# Substitutions in a minibinder against a TetR family regulator

The target is a TetR family transcriptional regulator from Actinomyces.

Target sequence: MERDEIIESIVSEYDLEAGFIGQLRMRRFDRAGARRISDAIRRISPEGDVFDIRMARHLYAIPILAYWQRERLPSGEQCDLDEFVDRLFEVCVHALGAP

Starting binder sequence: DRERDRDRDRRSKIRRAMRIFEFMIKIARLIANSSDSDDDEDDVFIIELMAKDFIRYVKKDDLDKADIAYKKAVRVFVRMLNRNP

Here is the predicted structure of the unmutated complex.
Amino acid sequence: MERDEIIESIVSEYDLEAGFIGQLRMRRFDRAGARRISDAIRRISPEGDVFDIRMARHLYAIPILAYWQRERLPSGEQCDLDEFVDRLFEVCVHALGAP
Amino acid sequence: DRERDRDRDRRSKIRRAMRIFEFMIKIARLIANSSDSDDDEDDVFIIELMAKDFIRYVKKDDLDKADIAYKKAVRVFVRMLNRNP
Repeated sequence: MERDEIIESIVSEYDLEAGFIGQLRMRRFDRAGARRISDAIRRISPEGDVFDIRMARHLYAIPILAYWQRERLPSGEQCDLDEFVDRLFEVCVHALGAP
Repeated sequence: DRERDRDRDRRSKIRRAMRIFEFMIKIARLIANSSDSDDDEDDVFIIELMAKDFIRYVKKDDLDKADIAYKKAVRVFVRMLNRNP
């Protein structure tokens, strides 16, 4: 799968109604969206020495922006968000290398 | 037992925030290095200063001020992202 398609999939998650980030702004933890993001990242193949700033920018922003919304979620979903953020950091490091 | 659970949750939140700061700084530096903007260099400095403030307030057990430093860093980071689409 091309990196542009993965980036487009991730960018679509910022949509205010359908996207994972948009749903967080509406105080809902979108489990299906979390799965879409994880699936998209697992399809990334680490490229040799080439660092793709577009890929890193979009992927590393997700956990930062998601955690910014944590306090607005119901307490039960806060735990779900915490687990997602922790797992996403691991997947991002695997896909793009440690920052 | 409730005290231990609260302490574990607090430590986990601090650890996670520190990891987020590391990612923010790394990405911010990459953006500034590929950019000719003085504003990007200034924003990196601000994020790094907020990380130092965060650590200072955590050591003082002032988690409200630590949270303020974190949220300011994220706001500056988002500003950098918006400037460099």

Every structure and every effect on binding described here comes from computation rather than experiment.

1. Arg16Asp, in the binder's first helix, is expected to reduce affinity relative to the starting design, which remains the parent. The substitution replaces a long, positive side chain with a short, negative one. Charge reversal may be the cause, but neither design can be placed reliably on the target, so no particular contact can be blamed.

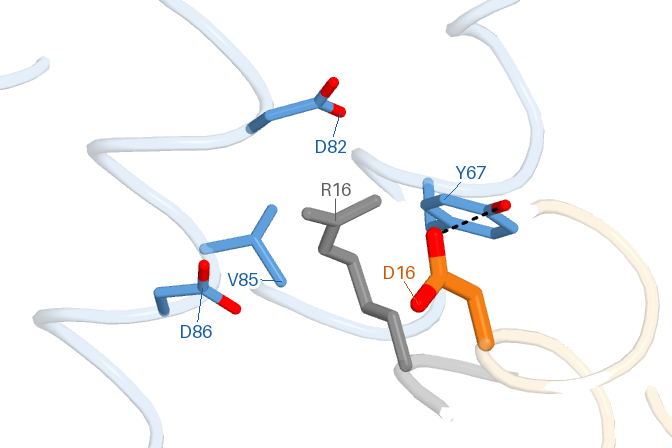
Arg16Asp, with the old side chain in gray, the new one in orange, and target residues Tyr67, Asp82, Val85 and Asp86 in blue. In every panel, a dashed line is a polar contact in that particular model; some don't hold up in repeat predictions, and the text doesn't count them.

2. Lys71Ala, in the third helix, leaves predicted affinity about the same and is not kept. Alanine removes both the charge and most of the side chain. With the binding mode uncertain before and after, the result says little about what this lysine could do at an interface.

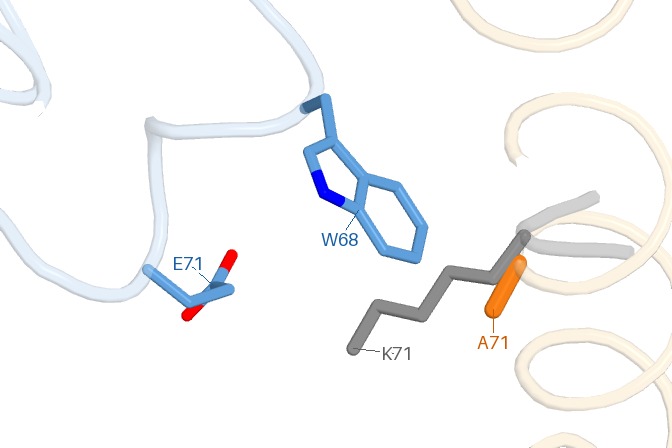
Lys71Ala, shown with target Trp68 and Glu71.

3. Arg16Lys is expected to have little effect on affinity, and the parent keeps its arginine. Again there is no dependable model of the complex. Lysine preserves the positive charge that aspartate reversed, so together the variants tentatively suggest a preference for a long, basic side chain here.

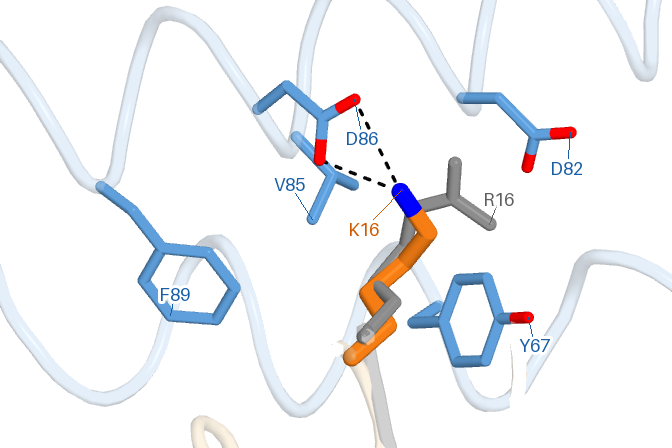
Arg16Lys, shown with target Tyr67, Asp82, Val85, Asp86 and Phe89.

4. Val74Trp, in the third helix, is expected to reduce affinity and is discarded. A large indole ring may be hard to fit into a space occupied by a compact valine. Because neither design has a well-defined position on the target, crowding is only a conjecture.

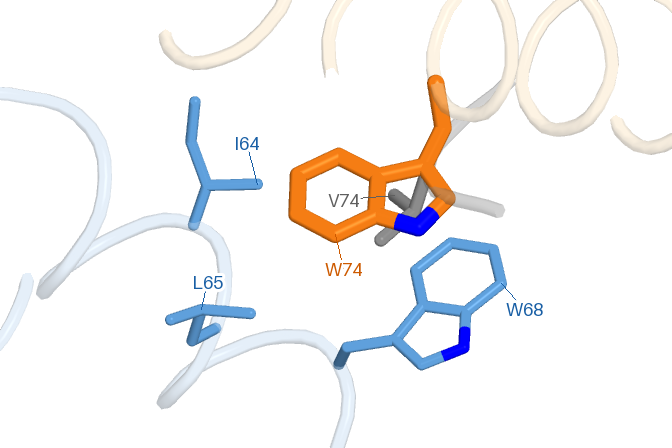
Val74Trp, shown with target Ile64, Leu65 and Trp68.

5. With Leu30Ile, in the first helix, expected affinity is essentially unchanged, and the parent stands. Isoleucine matches leucine in size and hydrophobic character but branches closer to the backbone. The binder's placement remains unresolved, leaving no contacts to compare.

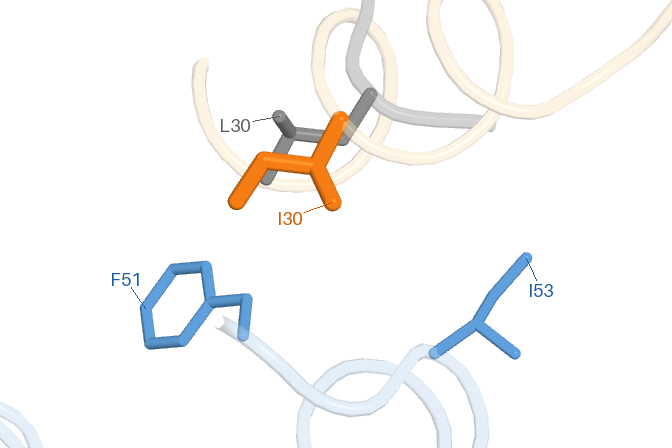
Leu30Ile, shown with target Phe51 and Ile53.

6. Val78Thr, in the third helix, is predicted to be neutral for affinity and is not adopted. Threonine keeps the shape of valine while exchanging a methyl group for a hydroxyl. The added polarity does nothing to settle how the binder meets the target.

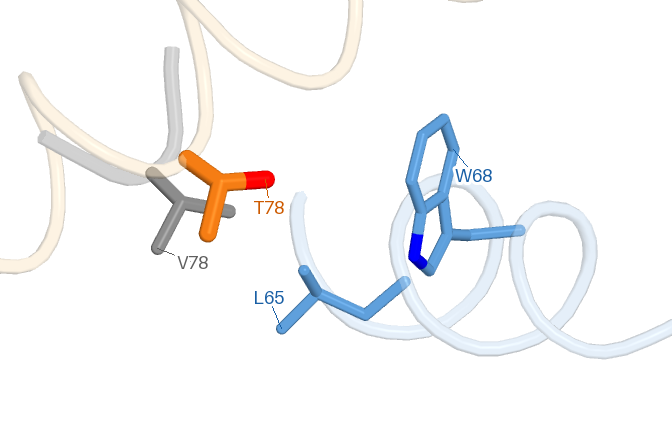
Val78Thr, shown with target Leu65 and Trp68.

7. Leu30Thr makes no appreciable difference to expected affinity, so leucine stays. Position 30 has now accepted both a hydrophobic isomer and a smaller, polar residue. None of these designs docks in a trustworthy way, however, and the tolerance might not hold in a well-formed interface.

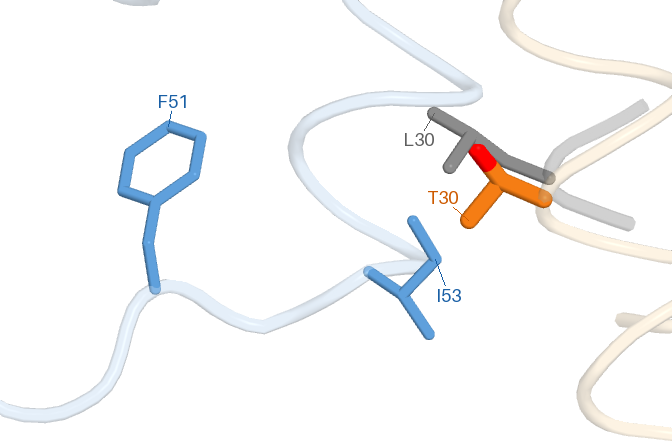
Leu30Thr, shown with target Phe51 and Ile53.

8. Ile27Leu, in the first helix, is expected to enhance affinity, and this variant becomes the parent. The complex can now be modelled with confidence, and Leu27 rests against Arg57 and Tyr60 in a helical part of the target. Moving the branch away from the backbone generally suits a helix, and it may also let the side chain fit against the tyrosine ring and the nonpolar stem of the arginine. Both explanations are inferences, since Ile27 has no reliable contacts for comparison.

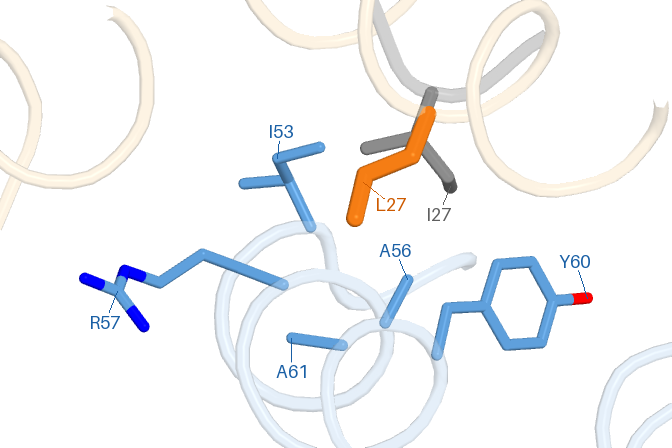
Ile27Leu, shown with target Ile53, Ala56, Arg57, Tyr60 and Ala61.

9. Lys26Arg, at the neighbouring position in the first helix, is expected to reduce affinity and is rejected. Lysine lies against target Pro99, while arginine keeps that contact and adds both packing and a hydrogen bond with target Tyr60. Elsewhere, binder Pro85 gains a backbone hydrogen bond to target Arg57, but binder Leu81 loses its packing against that residue. The lost packing may outweigh the gains, since new hydrogen bonds must repay the cost of taking polar groups out of water.

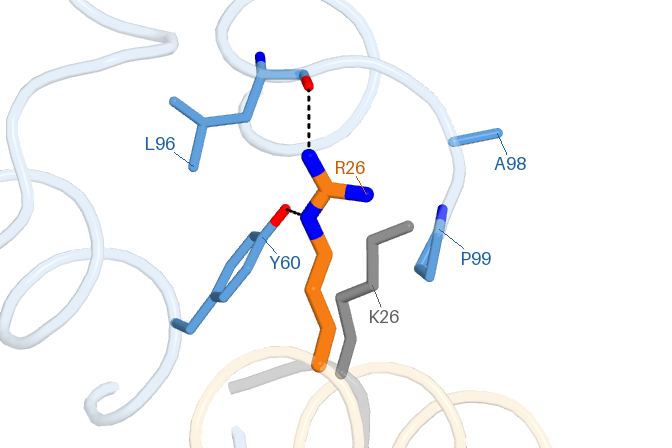
Lys26Arg, shown with target Tyr60, Leu96, Ala98 and Pro99.

10. Ala17Met, in the first helix, is expected to enhance affinity greatly, and it joins Ile27Leu in the new parent. Alanine makes no consistent contact with the target and methionine only grazes target Tyr67, so direct contact hardly explains so large an effect. Nearby, binder Arg16 gains packing against target Val85, and binder Lys13 no longer sits close to the similarly charged target Arg70. Methionine may therefore act indirectly, adjusting how the helix sits so that packing improves and repulsion eases.

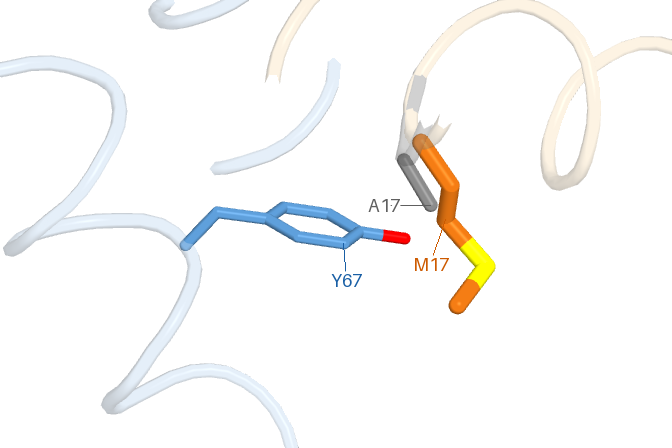
Ala17Met, shown with target Tyr67.

11. For Ile20Leu, in the first helix, predicted affinity stays level with the parent, which retains isoleucine. Either side chain nestles among target Pro63, Ile64, Tyr67 and Phe89. In the variant, target Ile64 gains contact with binder Val74 and loses it with binder Phe23. This hydrophobic patch appears to accept either branching pattern, so the exchange that helps at position 27 is no general rule.

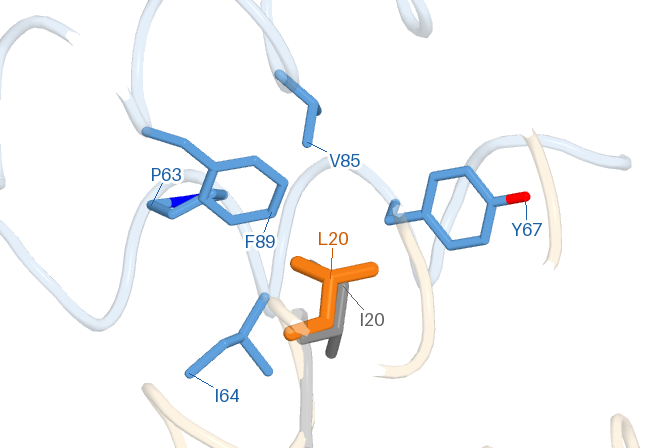
Ile20Leu, shown with target Pro63, Ile64, Tyr67, Val85 and Phe89.

12. Pro85Asn, at the end of the binder's C-terminal loop, is expected to reduce affinity and is not carried forward. Both residues merely brush target Arg57, so the local contacts offer no explanation. Farther away, binder Ile20 loses contact with target Pro63. Freeing the backbone from the proline ring might alter how the binder settles, although that link is uncertain.

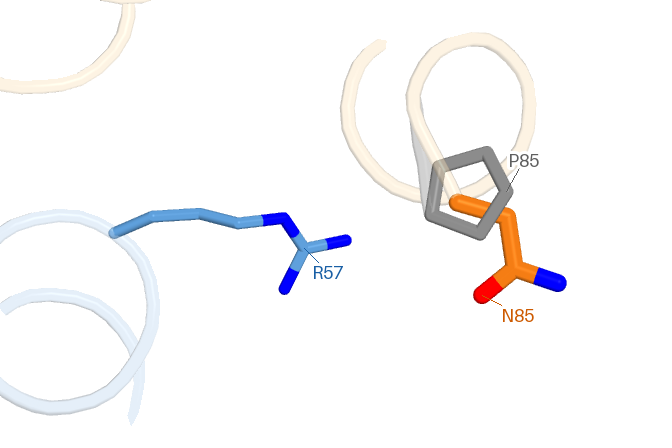
Pro85Asn, shown with target Arg57.

13. Phe23Ala, in the first helix, lowers expected affinity, and phenylalanine is retained. Its ring spans target Tyr60, Pro63, Ile64, Phe89, Cys92 and Pro99, of which alanine reaches only Phe89. Binder Ile20 also parts from target Pro63, and binder Lys26 from target Tyr60. Removing the ring probably leaves a hydrophobic pocket underfilled and loosens the helical turns on either side.

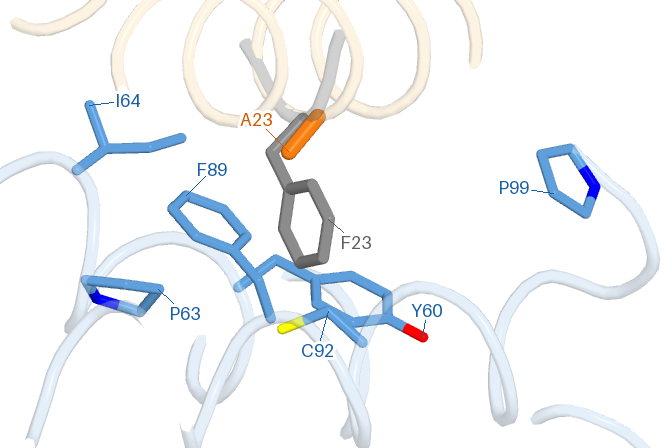
Phe23Ala, shown with target Tyr60, Pro63, Ile64, Phe89, Cys92 and Pro99.

14. Arg16Leu is expected to reduce affinity sharply, leaving the parent in place. Arginine forms salt bridges with target Asp82 and Asp86 and lies along target Tyr67 and Val85. Leucine keeps those nonpolar contacts and reaches target Phe89, but cannot pair with the aspartates. Binder Phe23 also loses contact with target Pro63 and Ile64, and binder Lys26 with target Tyr60, while binder Lys71 gains contact with target Trp68. Read alongside the unfavorable aspartate and the tolerated lysine, the result suggests that this acidic site calls for a positive charge.

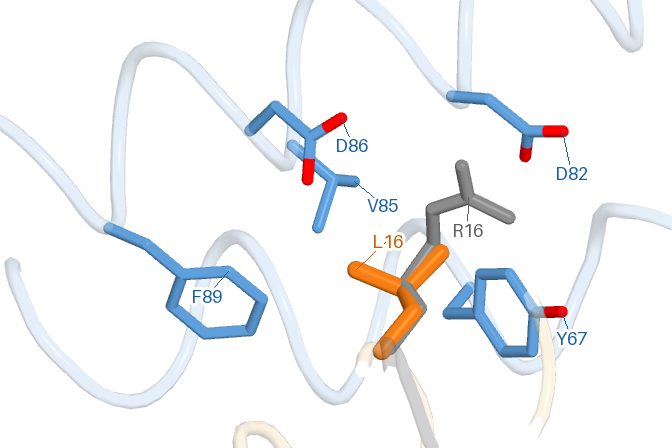
Arg16Leu, shown with target Tyr67, Asp82, Val85, Asp86 and Phe89.

15. With Asn84Ser, in the C-terminal loop, affinity is expected to fall, and the substitution is dropped. Both residues make a backbone hydrogen bond to target Arg57, so that bond does not account for the difference. As with Pro85Asn, binder Ile20 loses its packing against target Pro63, which may mean that changes in the tail subtly affect the seating of the first helix.

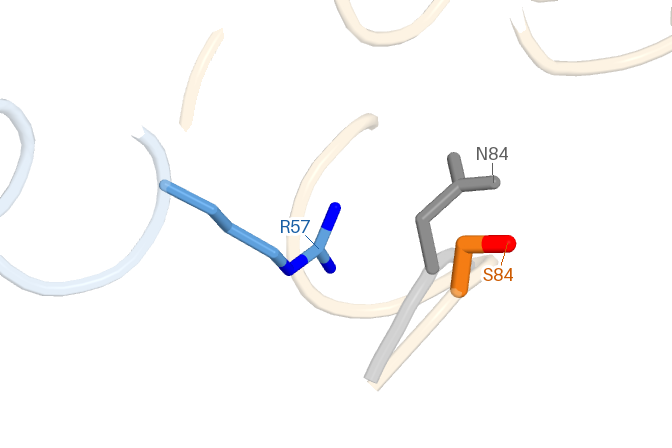
Asn84Ser, shown with target Arg57.

16. Lys26Phe, in the first helix, is expected to enhance affinity and is kept. In the current parent, lysine contacts target Tyr60 and Pro99. Phenylalanine preserves these contacts and extends to Phe51 and Ala98 in the target's loops. An aromatic ring probably matches this largely nonpolar surface better than a flexible, charged chain, an interpretation that also fits the unfavorable result for arginine.

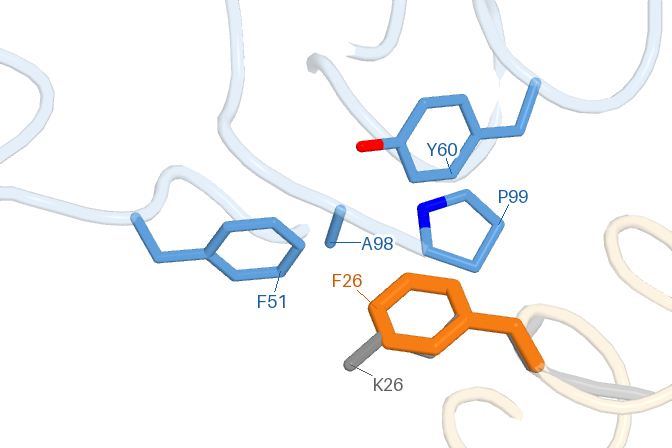
Lys26Phe, shown with target Phe51, Tyr60, Ala98 and Pro99.

The best design overall is Ala17Met+Lys26Phe+Ile27Leu. Its interface is modelled with confidence, and the combination is expected to enhance affinity greatly over the starting design.

Final binder sequence: DRERDRDRDRRSKIRRMMRIFEFMIFLARLIANSSDSDDDEDDVFIIELMAKDFIRYVKKDDLDKADIAYKKAVRVFVRMLNRNP

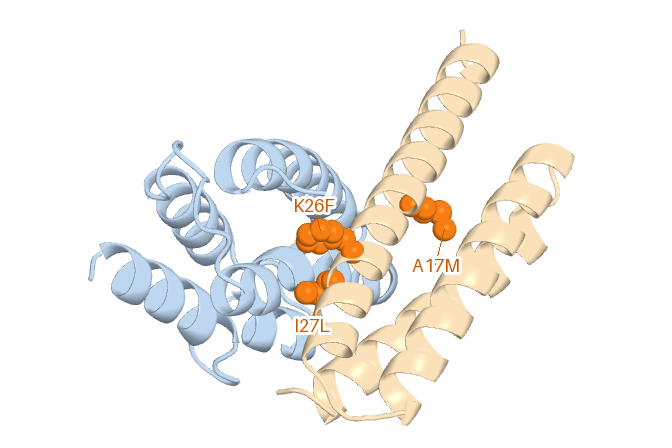
The whole final complex, with the target in pale blue, the binder in pale orange, and the side chains that differ from the start as orange spheres.

For this target, the predictions favor a helix with a broad hydrophobic face and a positive charge at one end of that face. Binder Phe23 supplies a large ring at the center, flanked by isoleucine or leucine at position 20, an aromatic ring at 26, and leucine in preference to isoleucine at 27. Binder Arg16 supplies the charge that pairs with target Asp82 and Asp86. Methionine is strongly favored over alanine at binder position 17, apparently for indirect reasons.

The binder's third helix and tail complete the modelled interface. Binder Val74 and Val78 meet target Trp68, binder Phe77 meets target Ile64, and binder Leu81 meets target Arg57 and Leu65. Binder Lys71 forms a salt bridge with target Glu71. Preferences here are less certain, because these positions are either untested or varied only before the binding mode is defined. The same caution applies to binder Leu30, which lies against target Phe51 and Ile53.

The predictions disfavor an acidic or nonpolar replacement at binder position 16, truncation of the ring at 23, arginine at 26 and, tentatively, the bulk of tryptophan at 74. They also favor leaving Asn84 and Pro85 of the binder's tail as they are.